A methionine with a phenylalanine beside it stood out from a largely helical, methionine-rich patch on the target, an SCP2 domain-containing protein from Motiliproteus. An 88-residue minibinder was varied against this patch. All structures and all shifts in binding described here were computed, and none was checked by experiment.

Target sequence: MSQIRALFENLESRFKPSASTDLTAVFQYQLKEGEHFHFDINNGQCTLGEGIHESPSVTMKMKFDTLKKLSNGELDGMKALMFGKLKVSGDMMLASRLPHLFPLKR

Starting binder: SKEKRKEIIKKIAEKKKKVLAHLSDEEDREELESLYDEFVNAPKEDIMKAFFKLAQFGGKLFKKYGSEESMEEFVDALKAYVDLILFQ

Structure prediction before any mutation:
Amino acid sequence: MSQIRALFENLESRFKPSASTDLTAVFQYQLKEGEHFHFDINNGQCTLGEGIHESPSVTMKMKFDTLKKLSNGELDGMKALMFGKLKVSGDMMLASRLPHLFPLKR
Amino acid sequence: SKEKRKEIIKKIAEKKKKVLAHLSDEEDREELESLYDEFVNAPKEDIMKAFFKLAQFGGKLFKKYGSEESMEEFVDALKAYVDLILFQ
Repeated sequence: MSQIRALFENLESRFKPSASTDLTAVFQYQLKEGEHFHFDINNGQCTLGEGIHESPSVTMKMKFDTLKKLSNGELDGMKALMFGKLKVSGDMMLASRLPHLFPLKR
Repeated sequence: SKEKRKEIIKKIAEKKKKVLAHLSDEEDREELESLYDEFVNAPKEDIMKAFFKLAQFGGKLFKKYGSEESMEEFVDALKAYVDLILFQ
């Protein structure tokens, strides 16, 4: 099991169903290291998938190191954008929901 | 809260001026001003799209000019505005 997949499984375990009421969306992650994962969110359920989804709602591109820092709170998402560490395409309003869907440690 | 919006926009303009001071290319200055104007005039439903456009251009500016401290202050001010508009 790759270190990258393990991080995505950890993120999946943090999923907050109450933040996803009436949400149906695919959050695509494309890492510069060549590994890709997505979260398929449907009515309070979150499913981790490997690879590039056929129809993602929003796509986030970054290095794995950036993802690690975002996932543990060392780097703020808006700052990651402003310093060019994160690139987002598709439905940008959906991307803004990520901190609520996958909150940091309780 | 209308008064707080004006205060926050004033702060953003101050931080924007500090970023502009590092930009020697006039086209970069004009683009930043254009994206800033779009951001502060964006309706609630478009604020995040306007922010993403501004932030992605900010990433290009940071790569070109470096100015980390001024960009940090600018993004902090932008976050305060987004928080006000979305969560007021």

The binder used its third and fourth helices to cover target Met78, Leu81, Met82 and Phe83, reaching across to Met92 and Met93. Both chains happened to carry an Asp76 and a Lys79, and each lysine paired with the other chain's aspartate. Every mutant was built on and compared with the current lead, initially the starting binder.

K79M replaced the binder lysine in helix 4 that formed a salt bridge with target Asp76 and lay against Met78. What this mutant did to predicted binding was reduce it. No reliable bound arrangement emerged, so the cause was uncertain, although methionine would have kept a long nonpolar chain while giving up the charge.

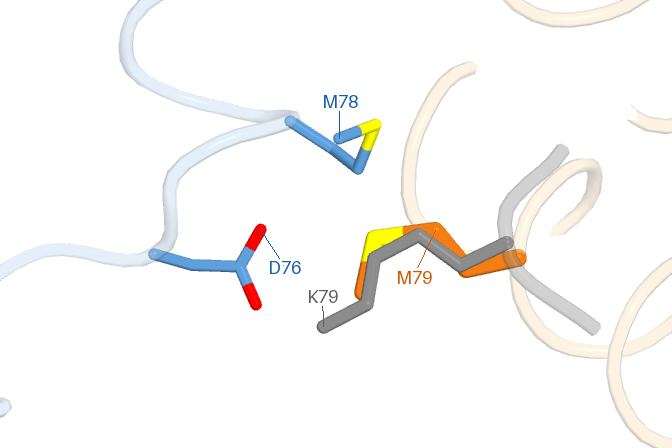
K79M, with the old side chain in gray, the new one in orange, and target Asp76 and Met78 in blue. Throughout, dashed lines are the polar contacts of just the one model drawn; the text counts only contacts that most of the models share.

F62Y added a hydroxyl to a helix 3 ring that rested on target Phe83. The change left predicted affinity about as it was and was not kept. Tyrosine made the same contact, suggesting that the ring did the work and the hydroxyl added little.

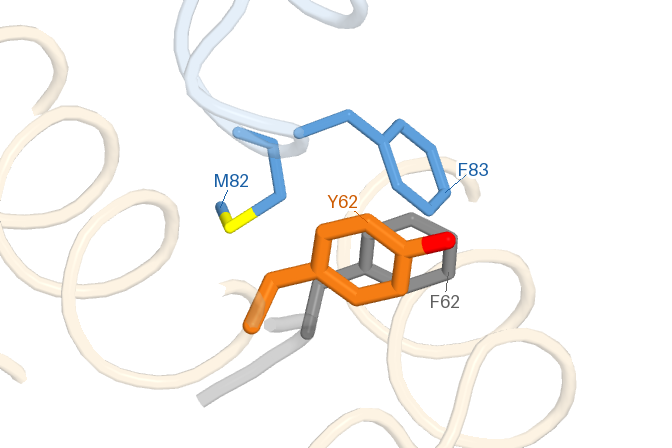
F62Y beside target Met82 and Phe83.

G59N gave a side chain to a helix 3 glycine whose backbone hydrogen-bonded to that of target Met82. Under G59N, modelled binding was far better, and this mutant became the current lead. The asparagine hydrogen-bonded to the backbone of target Met82 and Phe83, so its short amide probably satisfied polar groups exposed near the end of that target helix. Elsewhere, binder Met48, Phe51 and Leu86 gained contact with target Met92, Leu81 and Met93, respectively, while binder Phe74 left Met82.

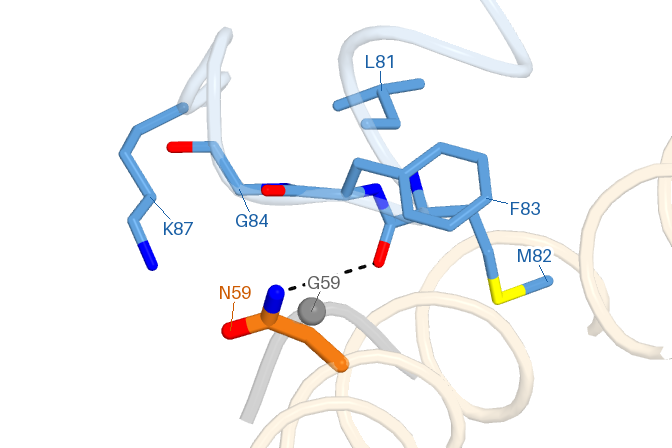
G59N with target Leu81, Met82, Phe83, Gly84 and Lys87.

L54M/E68I/L86Y changed a leucine that grazed target Met82, a glutamate lying against Phe83 and a leucine touching Met93. Their joint effect was to reduce predicted binding. Binder Met54 settled against target Met82, and Tyr86 added a hydrogen bond to target Ser96, but Ile68 found no steady partner and binder Asn59 lost its bonds to the target backbone. That loss may have outweighed the gains, though no single change could be blamed.

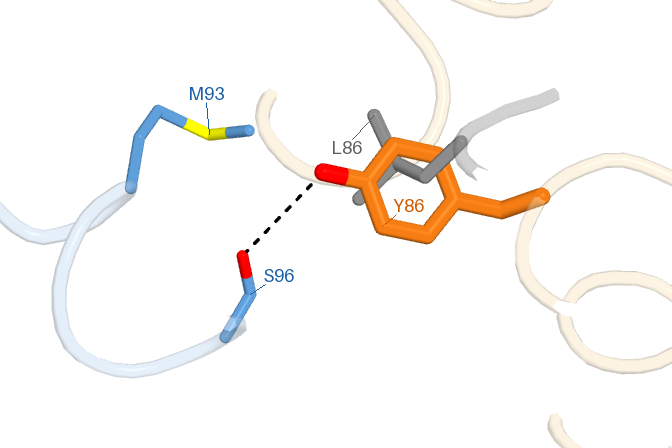
L86Y next to target Met93 and Ser96.

F51M exchanged a helix 3 ring that contacted target Met78 and Leu81 for a flexible chain. This weakened predicted affinity. Of those partners the methionine kept only Met78, and the neighbouring packing shifted: binder Met48 lost target Met78 and Met92, and binder Ala55 lost Met82. In this setting, the ring seemed to help organize the nonpolar cluster.

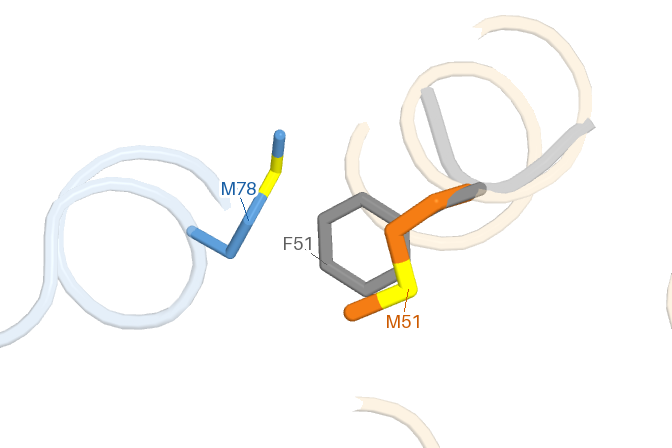
F51M near target Met78, with the old binder laid onto the new pose.

K79Q put a neutral amide in place of the binder lysine that paired with target Asp76 and touched Met78. Under this change, computed binding was far worse. Glutamine still reached Met78, but the salt bridge was gone, as was the bond from binder Asn59 to target Phe83. Together with K79M, this suggested that neither a polar nor a nonpolar chain could stand in for the positive charge.

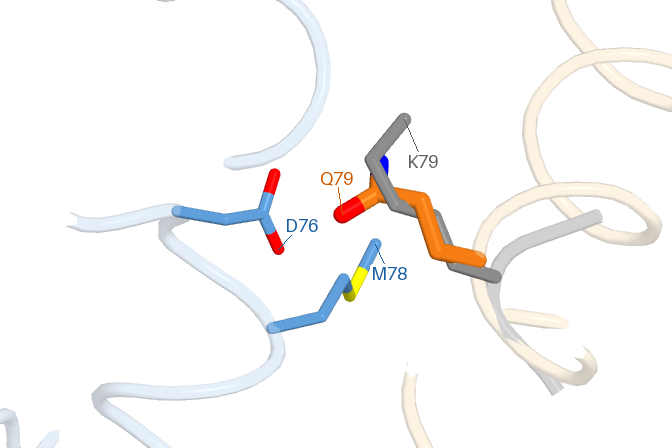
K79Q with target Asp76 and Met78.

F51E/F52S/E72W replaced two rings that between them covered target Met78, Leu81, Val88 and Met92, plus a glutamate that paired with target Lys79 and touched Phe83. What the mutant did to predicted binding was cut it sharply. The binder could not be placed with confidence. Putting a charge and a small polar group against a greasy surface was a plausible cause, but the tryptophan's part could not be separated.

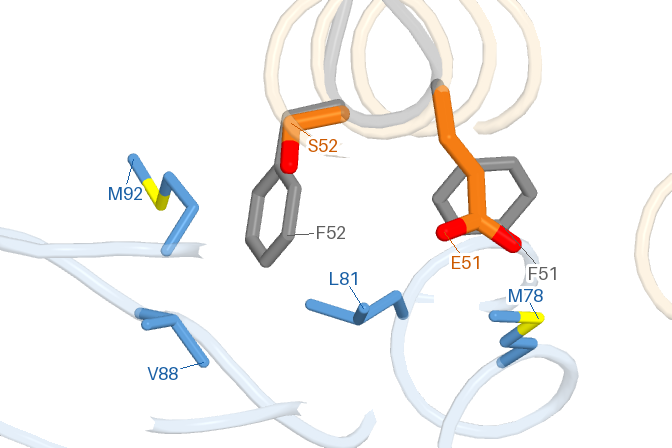
F52S and F51E laid onto the earlier design's pose, with target Met78, Leu81, Val88 and Met92.

F52I/N59R/F87Y altered the ring on target Leu81, Val88 and Met92, the asparagine bonded to the target backbone, and a ring on target His100. The combination greatly weakened predicted affinity. Binder Ile52 no longer reached Val88, while Tyr87 gained a bond to the backbone of target Ser96. Binder Arg59 lay against target Phe83 and Gly84 without the former hydrogen bonds, and came close to target Lys87. Lost bonds and repulsion between like charges may both have contributed.

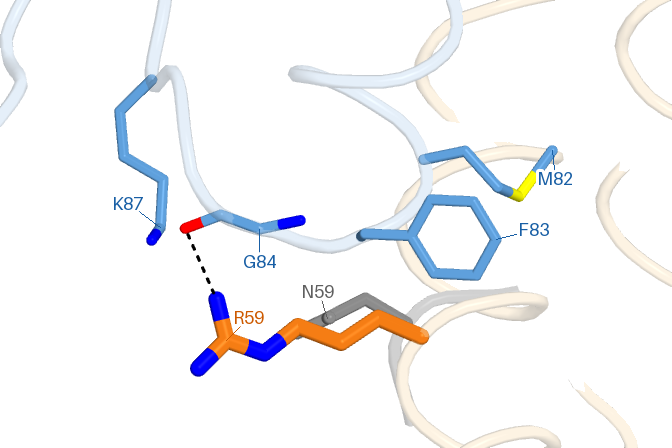
N59R among target Met82, Phe83, Gly84 and Lys87.

A55F enlarged a helix 3 alanine tucked against target Leu81 and Met82. Under A55F, binding was predicted to be far worse. There was no dependable model of the complex, but a large, rigid ring was probably more than this space could hold.

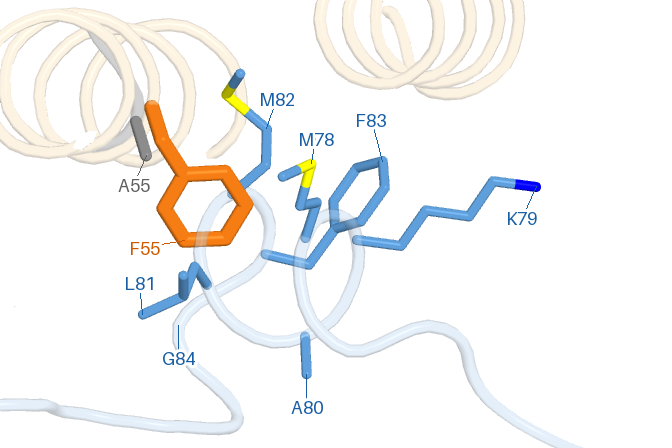
A55F laid onto the earlier design's pose, with target residues Met78 through Gly84.

F51L/N59Y/E68G changed the ring on target Met78 and Leu81, the asparagine bonded to Met82 and Phe83, and the glutamate beside Phe83. The result was a large drop in predicted binding. The leucine kept only Met78, and the glycine made no lasting contact. Binder Tyr59 spread over target Met82, Phe83 and Gly84, but hydrogen-bonded only backbone to backbone, as the original glycine had. Its extra surface apparently could not offset the combined losses.

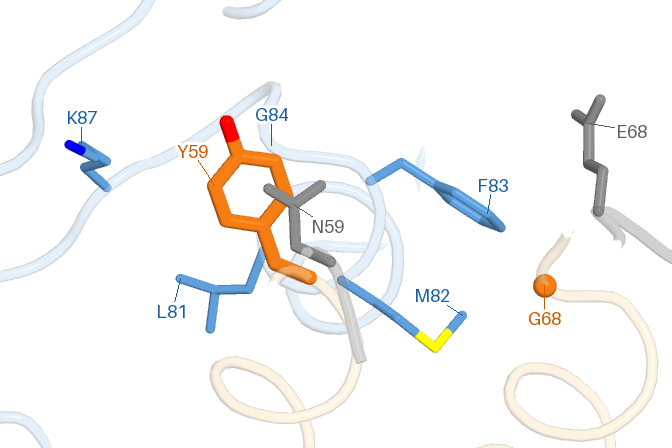
N59Y and E68G with target Leu81, Met82, Phe83, Gly84 and Lys87.

F52L/L78Q/K79S replaced the ring on target Leu81, Val88 and Met92, a leucine that just brushed Met82, and the lysine paired with target Asp76. These changes severely weakened computed affinity and left the binder's placement uncertain. Removing the charge was a likely contributor, given the earlier lysine mutants, though the other changes may also have mattered.

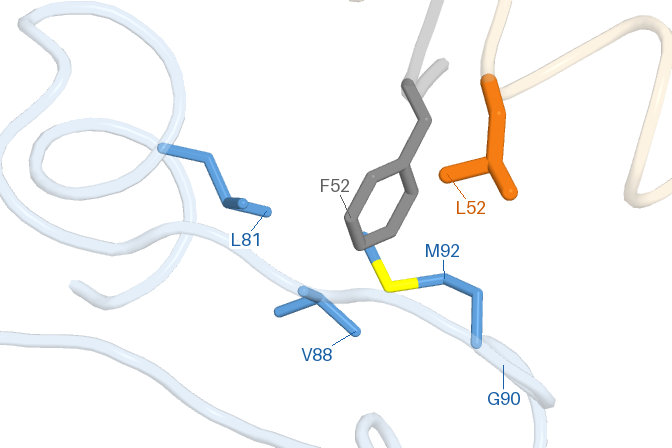
F52L near target Leu81, Val88, Gly90 and Met92.

E45Y/E68R/F87H changed a glutamate at the fringe of target Met93, the glutamate on Phe83 and the ring on His100. Under this set, predicted binding was essentially unaffected, and the current lead stayed. The tyrosine and histidine only skimmed their partners, the arginine still leaned on Phe83, and binder Glu72 lost its salt bridge to target Lys79. Binder position 68 may have cared little about charge, although opposing effects could have cancelled.

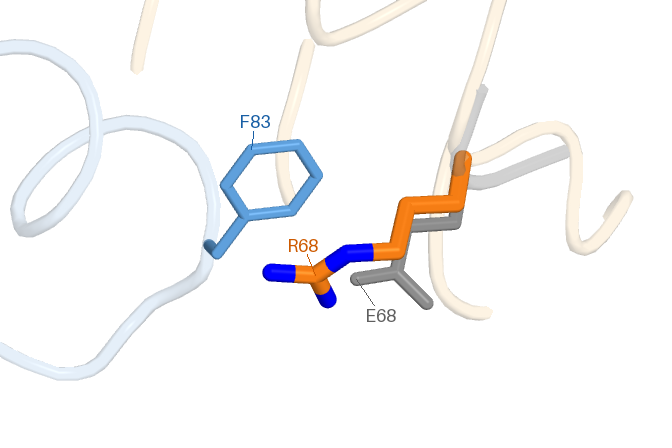
E68R beside target Phe83.

E72A shortened the helix 4 glutamate that paired with target Lys79 and touched Phe83. What it did to modelled binding was essentially nothing, and it was not carried forward. Alanine kept the Phe83 contact without the salt bridge. That pairing may have been dispensable because binder Asp76 also offered the target lysine a negative charge.

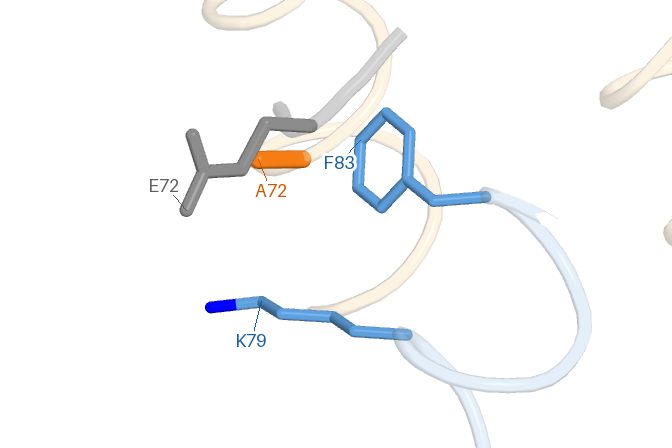
E72A with target Lys79 and Phe83.

V75F introduced a ring where a helix 4 valine nestled among target Met78, Lys79 and Met82. The change weakened predicted affinity by a wide margin. Phenylalanine touched only Met82, binder Asn59 lost its bonds to the target backbone, and binder Glu68 came away from target Phe83. The added bulk probably wedged the surfaces apart.

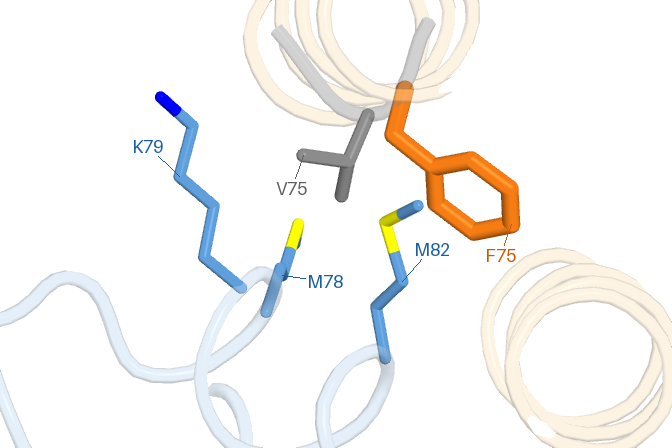
V75F among target Met78, Lys79 and Met82.

F51M/A55I/F87Y changed the ring on target Met78 and Leu81, the alanine on Leu81 and Met82, and the ring on His100. Under these changes, predicted binding was better, and the mutant became the current lead. Binder Ile55 spanned target Met78, Leu81 and Met82, Met51 stayed on Met78, and Tyr87 added a hydrogen bond to His100. Binder Phe52 picked up target Met78, Met93 and Ser96, while binder Met48 gave up several contacts. Since F51M alone had hurt, the isoleucine may have filled room left by the ring, but its contribution was not separated from the tyrosine's.

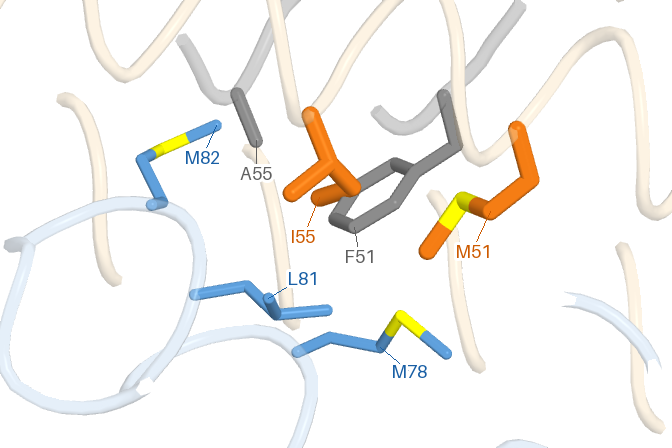
A55I and F51M with target Met78, Leu81 and Met82.

F52I replaced the ring that now touched target Met78, Leu81, Met92, Met93 and Ser96. It left expected affinity about the same and was not adopted. Isoleucine retained only Met92 and Met93, but binder Met48 regained target Ser96 and binder Asn59 bonded to the backbone of target Leu81. These adjustments may have made up for the smaller side chain.

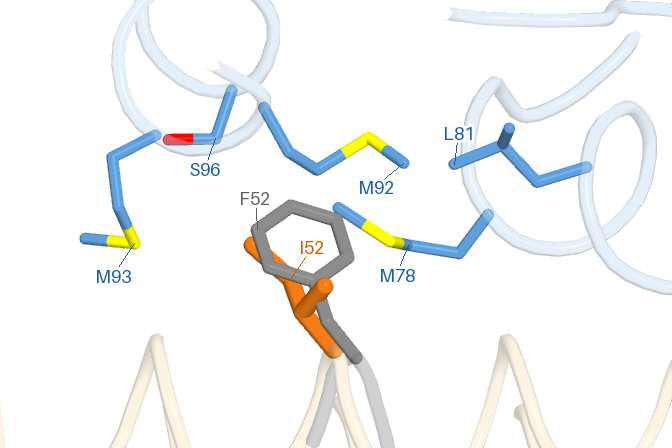
F52I with target Met78, Leu81, Met92, Met93 and Ser96.

The best design overall carried F51M/A55I/G59N/F87Y. It had a confidently modelled interface and was predicted to bind far better than the starting binder.

Final binder: SKEKRKEIIKKIAEKKKKVLAHLSDEEDREELESLYDEFVNAPKEDIMKAMFKLIQFGNKLFKKYGSEESMEEFVDALKAYVDLILYQ

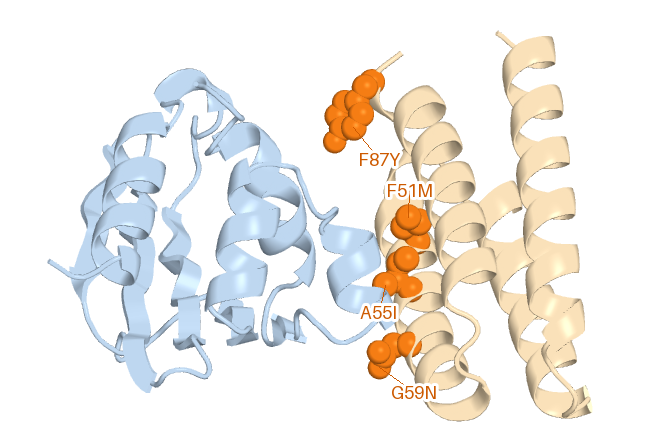
The whole final complex, with the target in pale blue, the binder in pale orange, and side chains that differ from the start as orange spheres.

The predictions favored a closely fitted nonpolar surface held by two polar anchors. One was asparagine at binder position 59, bonded to the backbone of target Met82; arginine and tyrosine there appeared only in combinations that fared far worse. The other was a positive charge at binder position 79, where lysine faced target Asp76. The salt bridge from binder Glu72, by contrast, could be spared.

Over the target's methionines and Leu81, the predictions favored nonpolar side chains at binder positions 51, 52, 55 and 75. Position 52 accepted phenylalanine or isoleucine in the best design, and position 62 took either phenylalanine or tyrosine against target Phe83. Binder Met51, Ile55 and Tyr87, the last bonded to target His100, were supported only as a set. The changes to avoid were a bulky ring at binder position 55 or 75, a neutral residue at 79, methionine at 51 on its own and, less certainly, polar replacements at 51 and 52.